Engineer: The surface this nanobody covers is a largely helical, hydrophobic patch on a bacterial STAS domain-containing protein.

Target: MKSVPFSVASRLVGDAAVIYPKGYLNNLSGESLVKECGIYIGRGITKIVVNFSETDLINSIGISLLLQIIEDLKNIKGTICCTNMSKFLRDTFKMLGLIQYMVVFPVESDALKYLKSGKV

Starting binder: DVQLVESGGGLVQPGGSLRLSCAASGFTISDYIMGWFRQAPGKEREFIGSIIGSGSRIFYAVSEKGRFTISRDNSKNTLYLQMNSLRPEDTAVYYCAAILIGGGRIYPYWGQGTLVTVSS

The predicted pose of the binder on its target:
Amino acid sequence: MKSVPFSVASRLVGDAAVIYPKGYLNNLSGESLVKECGIYIGRGITKIVVNFSETDLINSIGISLLLQIIEDLKNIKGTICCTNMSKFLRDTFKMLGLIQYMVVFPVESDALKYLKSGKV
Amino acid sequence: DVQLVESGGGLVQPGGSLRLSCAASGFTISDYIMGWFRQAPGKEREFIGSIIGSGSRIFYAVSEKGRFTISRDNSKNTLYLQMNSLRPEDTAVYYCAAILIGGGRIYPYWGQGTLVTVSS
Repeated sequence: MKSVPFSVASRLVGDAAVIYPKGYLNNLSGESLVKECGIYIGRGITKIVVNFSETDLINSIGISLLLQIIEDLKNIKGTICCTNMSKFLRDTFKMLGLIQYMVVFPVESDALKYLKSGKV
Repeated sequence: DVQLVESGGGLVQPGGSLRLSCAASGFTISDYIMGWFRQAPGKEREFIGSIIGSGSRIFYAVSEKGRFTISRDNSKNTLYLQMNSLRPEDTAVYYCAAILIGGGRIYPYWGQGTLVTVSS
């Protein structure tokens, strides 16, 4: 029987980092997400796209870690875009008031186009 | 039985302060995302802020920064909202909520609300 590994992949696209959490967004994957974002922020990247195409589930610890990323980016006047969210994630983020602190797109390419245009 | 009971609302003059309480029974508030919301007449329910887990992470709506403070007392299983520098536009019914996220579902549980009226 195979277990689903927790992982975070990323790539740099121009001056934006695109980050791909995989699996259940909980303390393990959420800590990896925070760490990966922090690496890019430490390199001077202020534009972060989180692509949720491989993340359908989140728990309250995962929410807490996402809030940390949102706060960190606010402190450096950066931007967070979120893409490919399931209905569950969108409804959860809306209920918790997180939507007002991010820019949401259905697909990654729209977020990258937005960030290239220089809009906030 | 699970209950959230808000209290502390009332009539207050502009510039005044109120402290709202949300007493929980039937569950432990530290196991949930706990949040404060409000709803003014004719408007949609608006996120104020939330506190997660051990209380180490508190997240506020940008518009309420500096005026409102969320805290909790785990020994009394009670969530608090301290509101300062109140304005007439803060007039609303204030709700606390306990939010469980799991199994691909979000399970909000709302209190009945407490009315805050800010008027000279």

Analyst: Every structure and binding change here is a computer prediction, with nothing measured. Numbering runs sequentially along each chain, not by an antibody scheme. Initially, the binder's CDR2 loop lies against target I63, L67 and Y101, while CDR3 covers target I58, F88, T92 and M95.

Engineer: Tell me if S30->E, I52->H and I106->K compromise binding.

Analyst: Yes, predicted binding is compromised. Binder S30 has no stable partner, but I52 rests on target I63, S64 and L67, and binder I106 on target T92 and M95. Polar replacements may suit those surfaces poorly, though the variant cannot be placed reliably enough to tell.

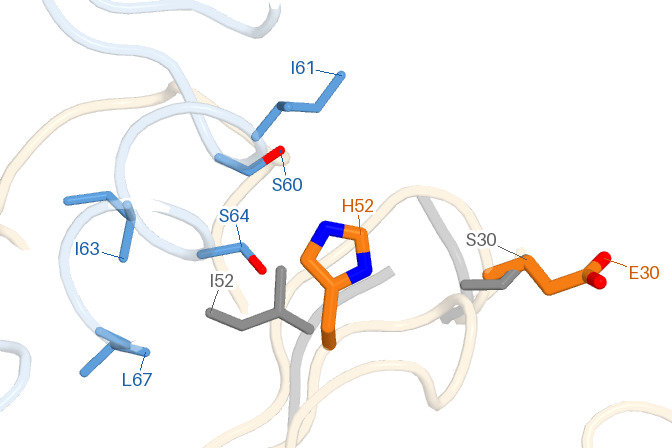
I52->H and S30->E on the earlier pose near target I63, S64 and L67, with old side chains gray, new ones orange and target residues blue. In every panel, a dashed line is a polar contact in that particular model; a bond that most other predictions lack is treated as absent in the text.

Engineer: Would the R57->Y, F59->P, G104->R design bind less well than the current lead?

Analyst: No, it is predicted to bind about as well, and the lead stays. Binder position 57 loses its salt bridge to target E71, and proline gives up target L67 and L98. The new arginine pairs with target D56, possibly offsetting those losses.

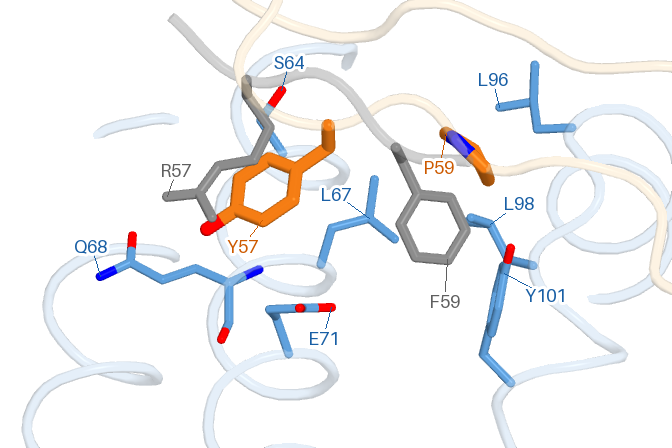
R57->Y and F59->P beside target L67, Q68, E71 and Y101.

Engineer: I'm thinking about G104->R with P108->T. Worth it?

Analyst: Probably not; binding is predicted to fall. Binder G104 grazes target L57 and F88, and binder P108 sits against target M95. The new arrangement is uncertain, so contacts cannot explain the drop.

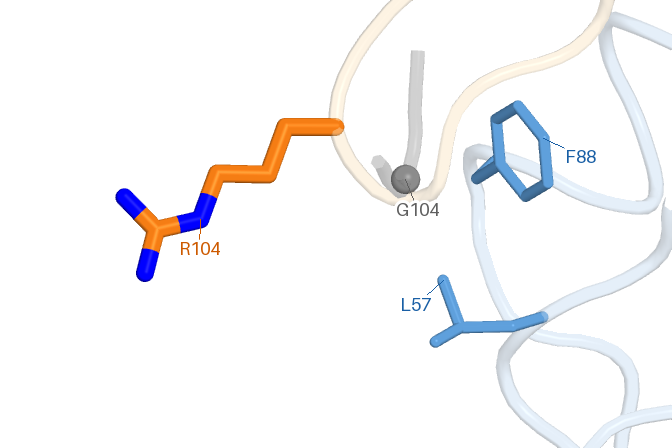
G104->R on the earlier pose, near target L57 and F88.

Engineer: Do I52->L and G104->P compromise binding?

Analyst: Yes, computed binding weakens, and no dependable pose emerges. Leucine changes the shape facing target I63 and L67, while proline restricts the CDR3 backbone; either could be responsible.

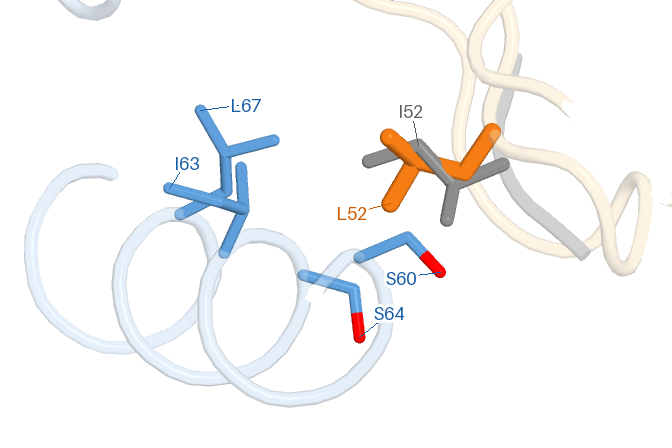
I52->L near target I63, S64 and L67.

Engineer: Would I52->Y, I101->V and G104->R leave binding weaker?

Analyst: No, predicted binding improves, and this becomes the current lead. Tyrosine keeps target I63 and L67 covered. Where binder I101 meets target I58 and F88, valine nestles among target I58, N59, I63 and T92 and hydrogen-bonds through its backbone to target S60. Binder G103 gains a backbone bond to target I58, and binder R104 a salt bridge to target D56. The smaller valine may let the loop settle closer, but the replacements share the credit.

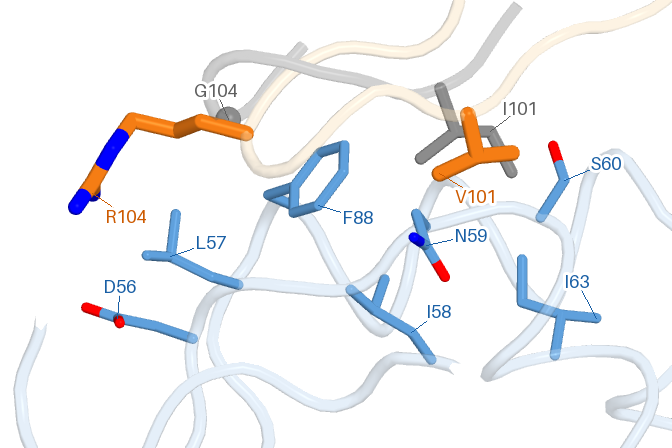
I101->V and G104->R near target D56, I58 and S60.

Engineer: Are G102->E and P108->V worth making?

Analyst: Probably, yes. A large gain is predicted, and both carry forward. Like the glycine, glutamate only skims target Y24 and I58, now also N59, and valine takes over proline's contact with target M95. Nearby, the binder's G103 backbone bonds to target Y24 and its R104 reaches target F88, although its I106 leaves target M95. The benefit may therefore come from how the whole loop sits.

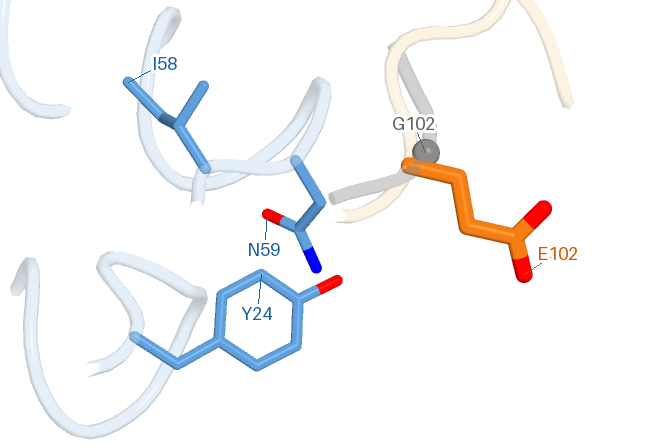
G102->E beside target Y24, I58 and N59.

Engineer: Tell me if E102->D and V108->T hurt binding.

Analyst: Yes, modelled binding drops. The shorter aspartate brushes only target I58, and threonine brings a hydroxyl to the contact with hydrophobic target M95. The binder also loses its hydrogen bond to target Y24 and salt bridge to target E71, suggesting effects beyond the replaced residues.

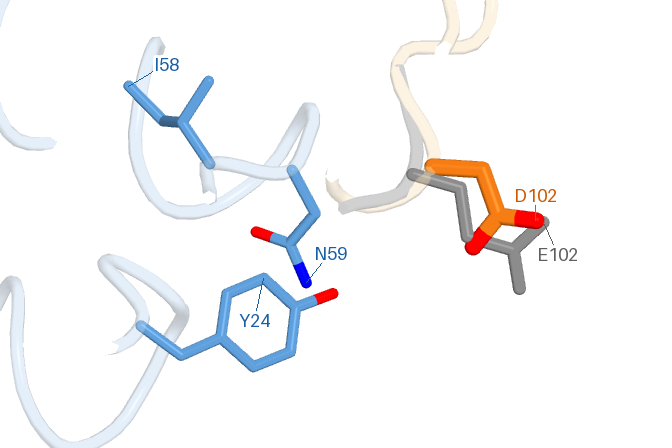
E102->D beside target Y24, I58 and N59.

Engineer: Would the E102->T, R105->Q design bind less well?

Analyst: No, about as well by prediction, so the lead stands. Before and after, binder position 102 skims target Y24, I58 and N59, and binder position 105 grazes target F88. Neither charge appears essential at these light contacts.

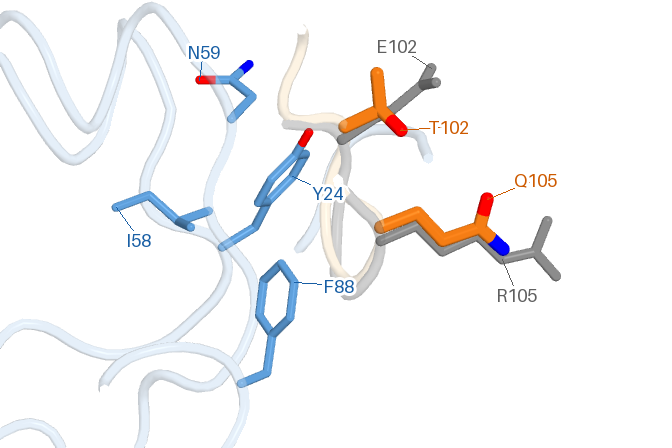
E102->T and R105->Q near target Y24, N59 and F88.

Engineer: I'm considering Y52->L, V101->N and V108->M. Worth it?

Analyst: Probably not; predicted binding falls sharply. The binder adopts a different pose, with positions 52 and 101 disengaged and the bonds to target S60 gone. Methionine meets target D91 and T92 instead of M95. Polar asparagine may be unwelcome between target I58 and I63, though its effect is not isolated.

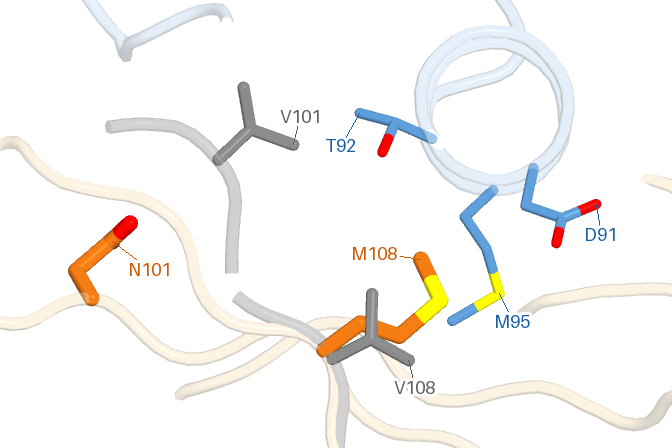
V101->N and V108->M with target D91, T92 and M95, the old binder overlaid on the new pose.

Engineer: Do L100->Q and G103->I compromise binding?

Analyst: Yes, severely, in the prediction. Binder position 100 still only grazes target S60. Isoleucine leans on target Y24 and L57 but lacks glycine's backbone bonds to target Y24 and I58. A side chain here plausibly holds the backbone too far away.

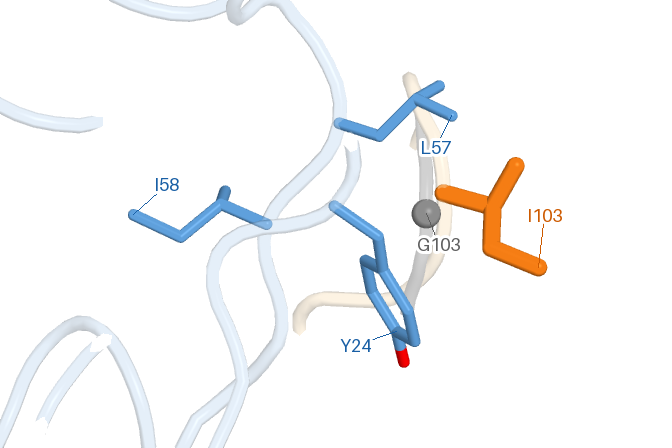
G103->I beside target Y24, L57 and I58.

Engineer: Would Y52->A with G103->Q bind less well than the current lead?

Analyst: Yes, it is expected to bind far less well. Alanine removes the ring covering target I63, S64 and L67, and glutamine may crowd the backbone's approach to target I58. Without a trustworthy pose, both explanations remain tentative.

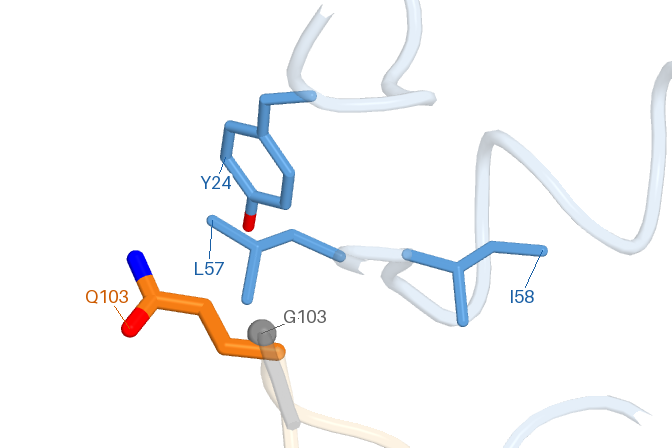
G103->Q beside target Y24, L57 and I58.

Engineer: What about Y52->L, R57->T and F59->R? Worthwhile?

Analyst: Probably not; a large loss is predicted. Of tyrosine's partners, leucine retains only target L67. Threonine loses arginine's bonds to target S64, Q68 and E71, and the new arginine abandons phenylalanine's seat on target L67, G97, L98 and Y101. That mostly nonpolar seat seems ill suited to a charge.

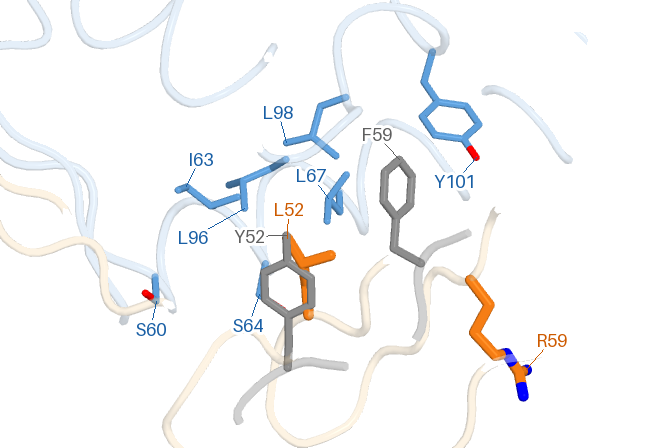
Y52->L and F59->R near target I63, L67, L98 and Y101.

Engineer: Tell me if R57->K, F59->M and G103->N compromise binding.

Analyst: Yes, computed binding is far weaker. Lysine keeps the charge but none of arginine's stable contacts, methionine holds only target G97, and asparagine loses glycine's backbone bonds. Preserving charge or hydrophobicity may not be enough, though replacing the glycine could itself dislodge the binder.

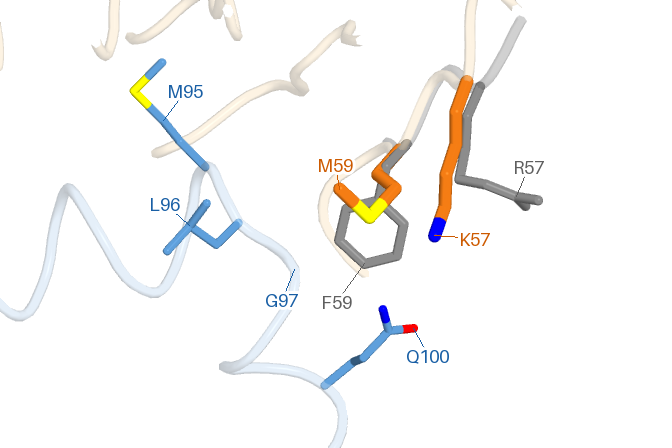
F59->M and R57->K with target L96, G97 and Q100, the old binder overlaid on the new pose.

Engineer: Would the Y52->I, R57->I design bind less well?

Analyst: Yes, far less well, by prediction. Both isoleucines touch target L67, but binder position 52 loses target I63, and binder position 57 loses target S64, Q68 and E71. Hydrocarbon cannot supply arginine's hydrogen bonds or salt bridge, which probably contributes.

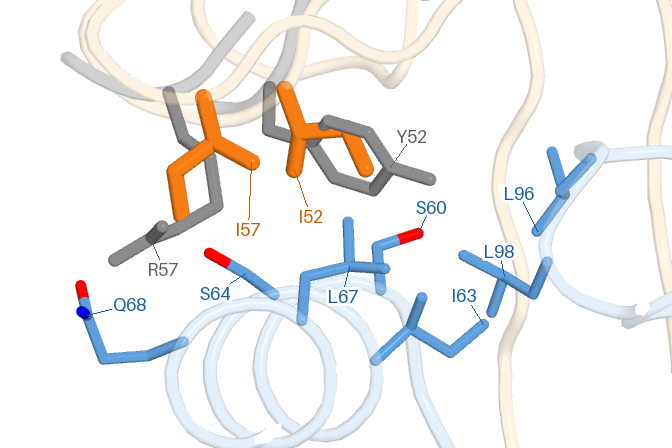
Y52->I and R57->I near target I63, S64, L67 and Q68.

Engineer: I'm thinking about I33->M and V101->S. Worth it?

Analyst: Probably not; a steep decline is predicted, with no reliable placement. Binder I33 rests on target S60 and L96, next to valine's site. Longer methionine might crowd that area, or small, polar serine might underfill the space by target I58 and I63.

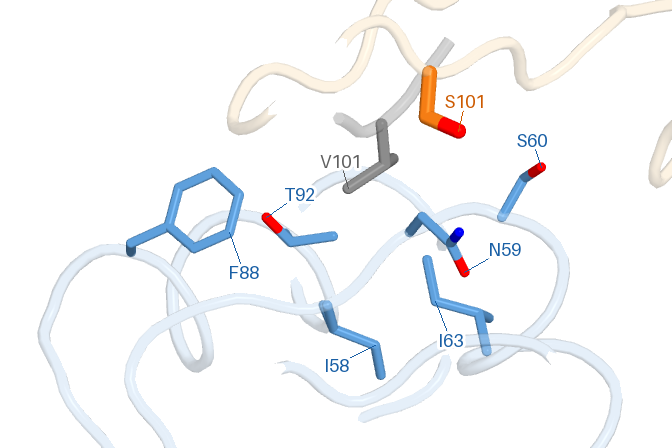
V101->S among target I58, S60, I63 and T92.

Engineer: Do S54->E and I106->K compromise binding?

Analyst: They don't; predicted binding strengthens, and both join the current lead. Binder position 54 has no lasting contact either way. Isoleucine touches only target F88, whereas lysine spans target F88, T92 and M95, plausibly using its long hydrocarbon stem. Target F88 trades binder R104 for V101, and binder K65 no longer sits near target K74, perhaps easing repulsion. I106->K also appears in an earlier, weaker design, so its value may depend on context.

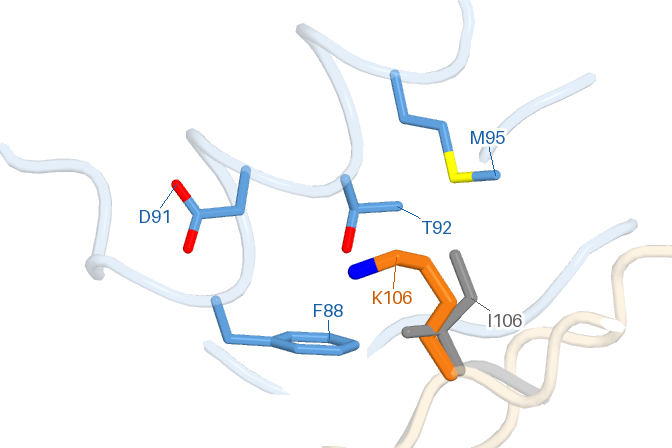
I106->K beside target F88, T92 and M95.

Engineer: Would Y52->S, G103->T and K106->T weaken binding?

Analyst: Yes, greatly, as modelled. Serine merely brushes target S64, giving up tyrosine's hold on target I63 and L67. Binder T103 meets target L57 without glycine's backbone bonds. Binder T106 hydrogen-bonds to target T92 but loses target F88, and that new bond apparently cannot compensate.

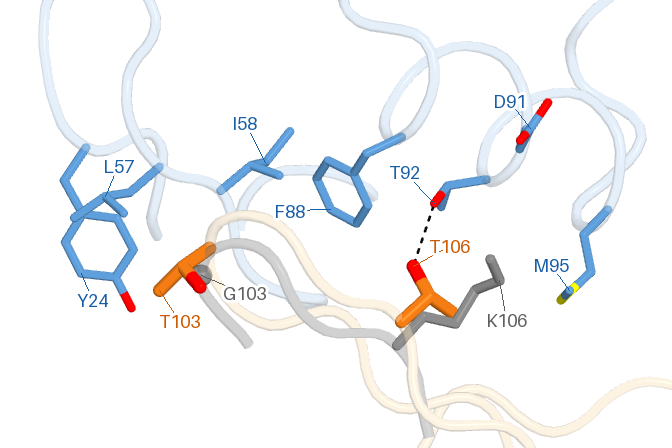
G103->T and K106->T near target Y24, I58, F88 and T92.

Engineer: Which design comes out best?

Analyst: The one carrying I52->Y, S54->E, I101->V, G102->E, G104->R, I106->K and P108->V. It is predicted to bind far better than the start, with a confidently modelled interface.

Final binder: DVQLVESGGGLVQPGGSLRLSCAASGFTISDYIMGWFRQAPGKEREFIGSIYGEGSRIFYAVSEKGRFTISRDNSKNTLYLQMNSLRPEDTAVYYCAAILVEGRRKYVYWGQGTLVTVSS

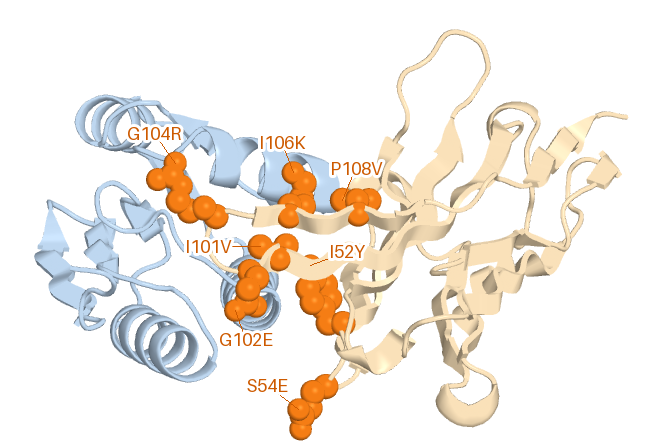
The final complex, with the target pale blue, the binder pale orange and side chains that differ from the start as orange spheres.

Engineer: What does this target want from a binder?

Analyst: The predictions favor a CDR3 backbone lying close against target I58 and S60, with compact, hydrophobic valine at binder position 101 and glycine at 103. Around them, binder R104 pairs with target D56, binder K106 stretches across target F88 and T92, and nonpolar binder I99 and V108 cover target M95. In CDR2, they favor aromatic rings at 52 and 59 around target L67, and arginine at 57 for target S64, Q68 and E71. Binder positions 102 and 105 look more tolerant.

Because replacements come in groups, individual preferences are inferences. The predictions argue against a side chain at binder position 103, polar residues at 101, shrinking the ring at 52, and giving up the arginine's bonds at 57.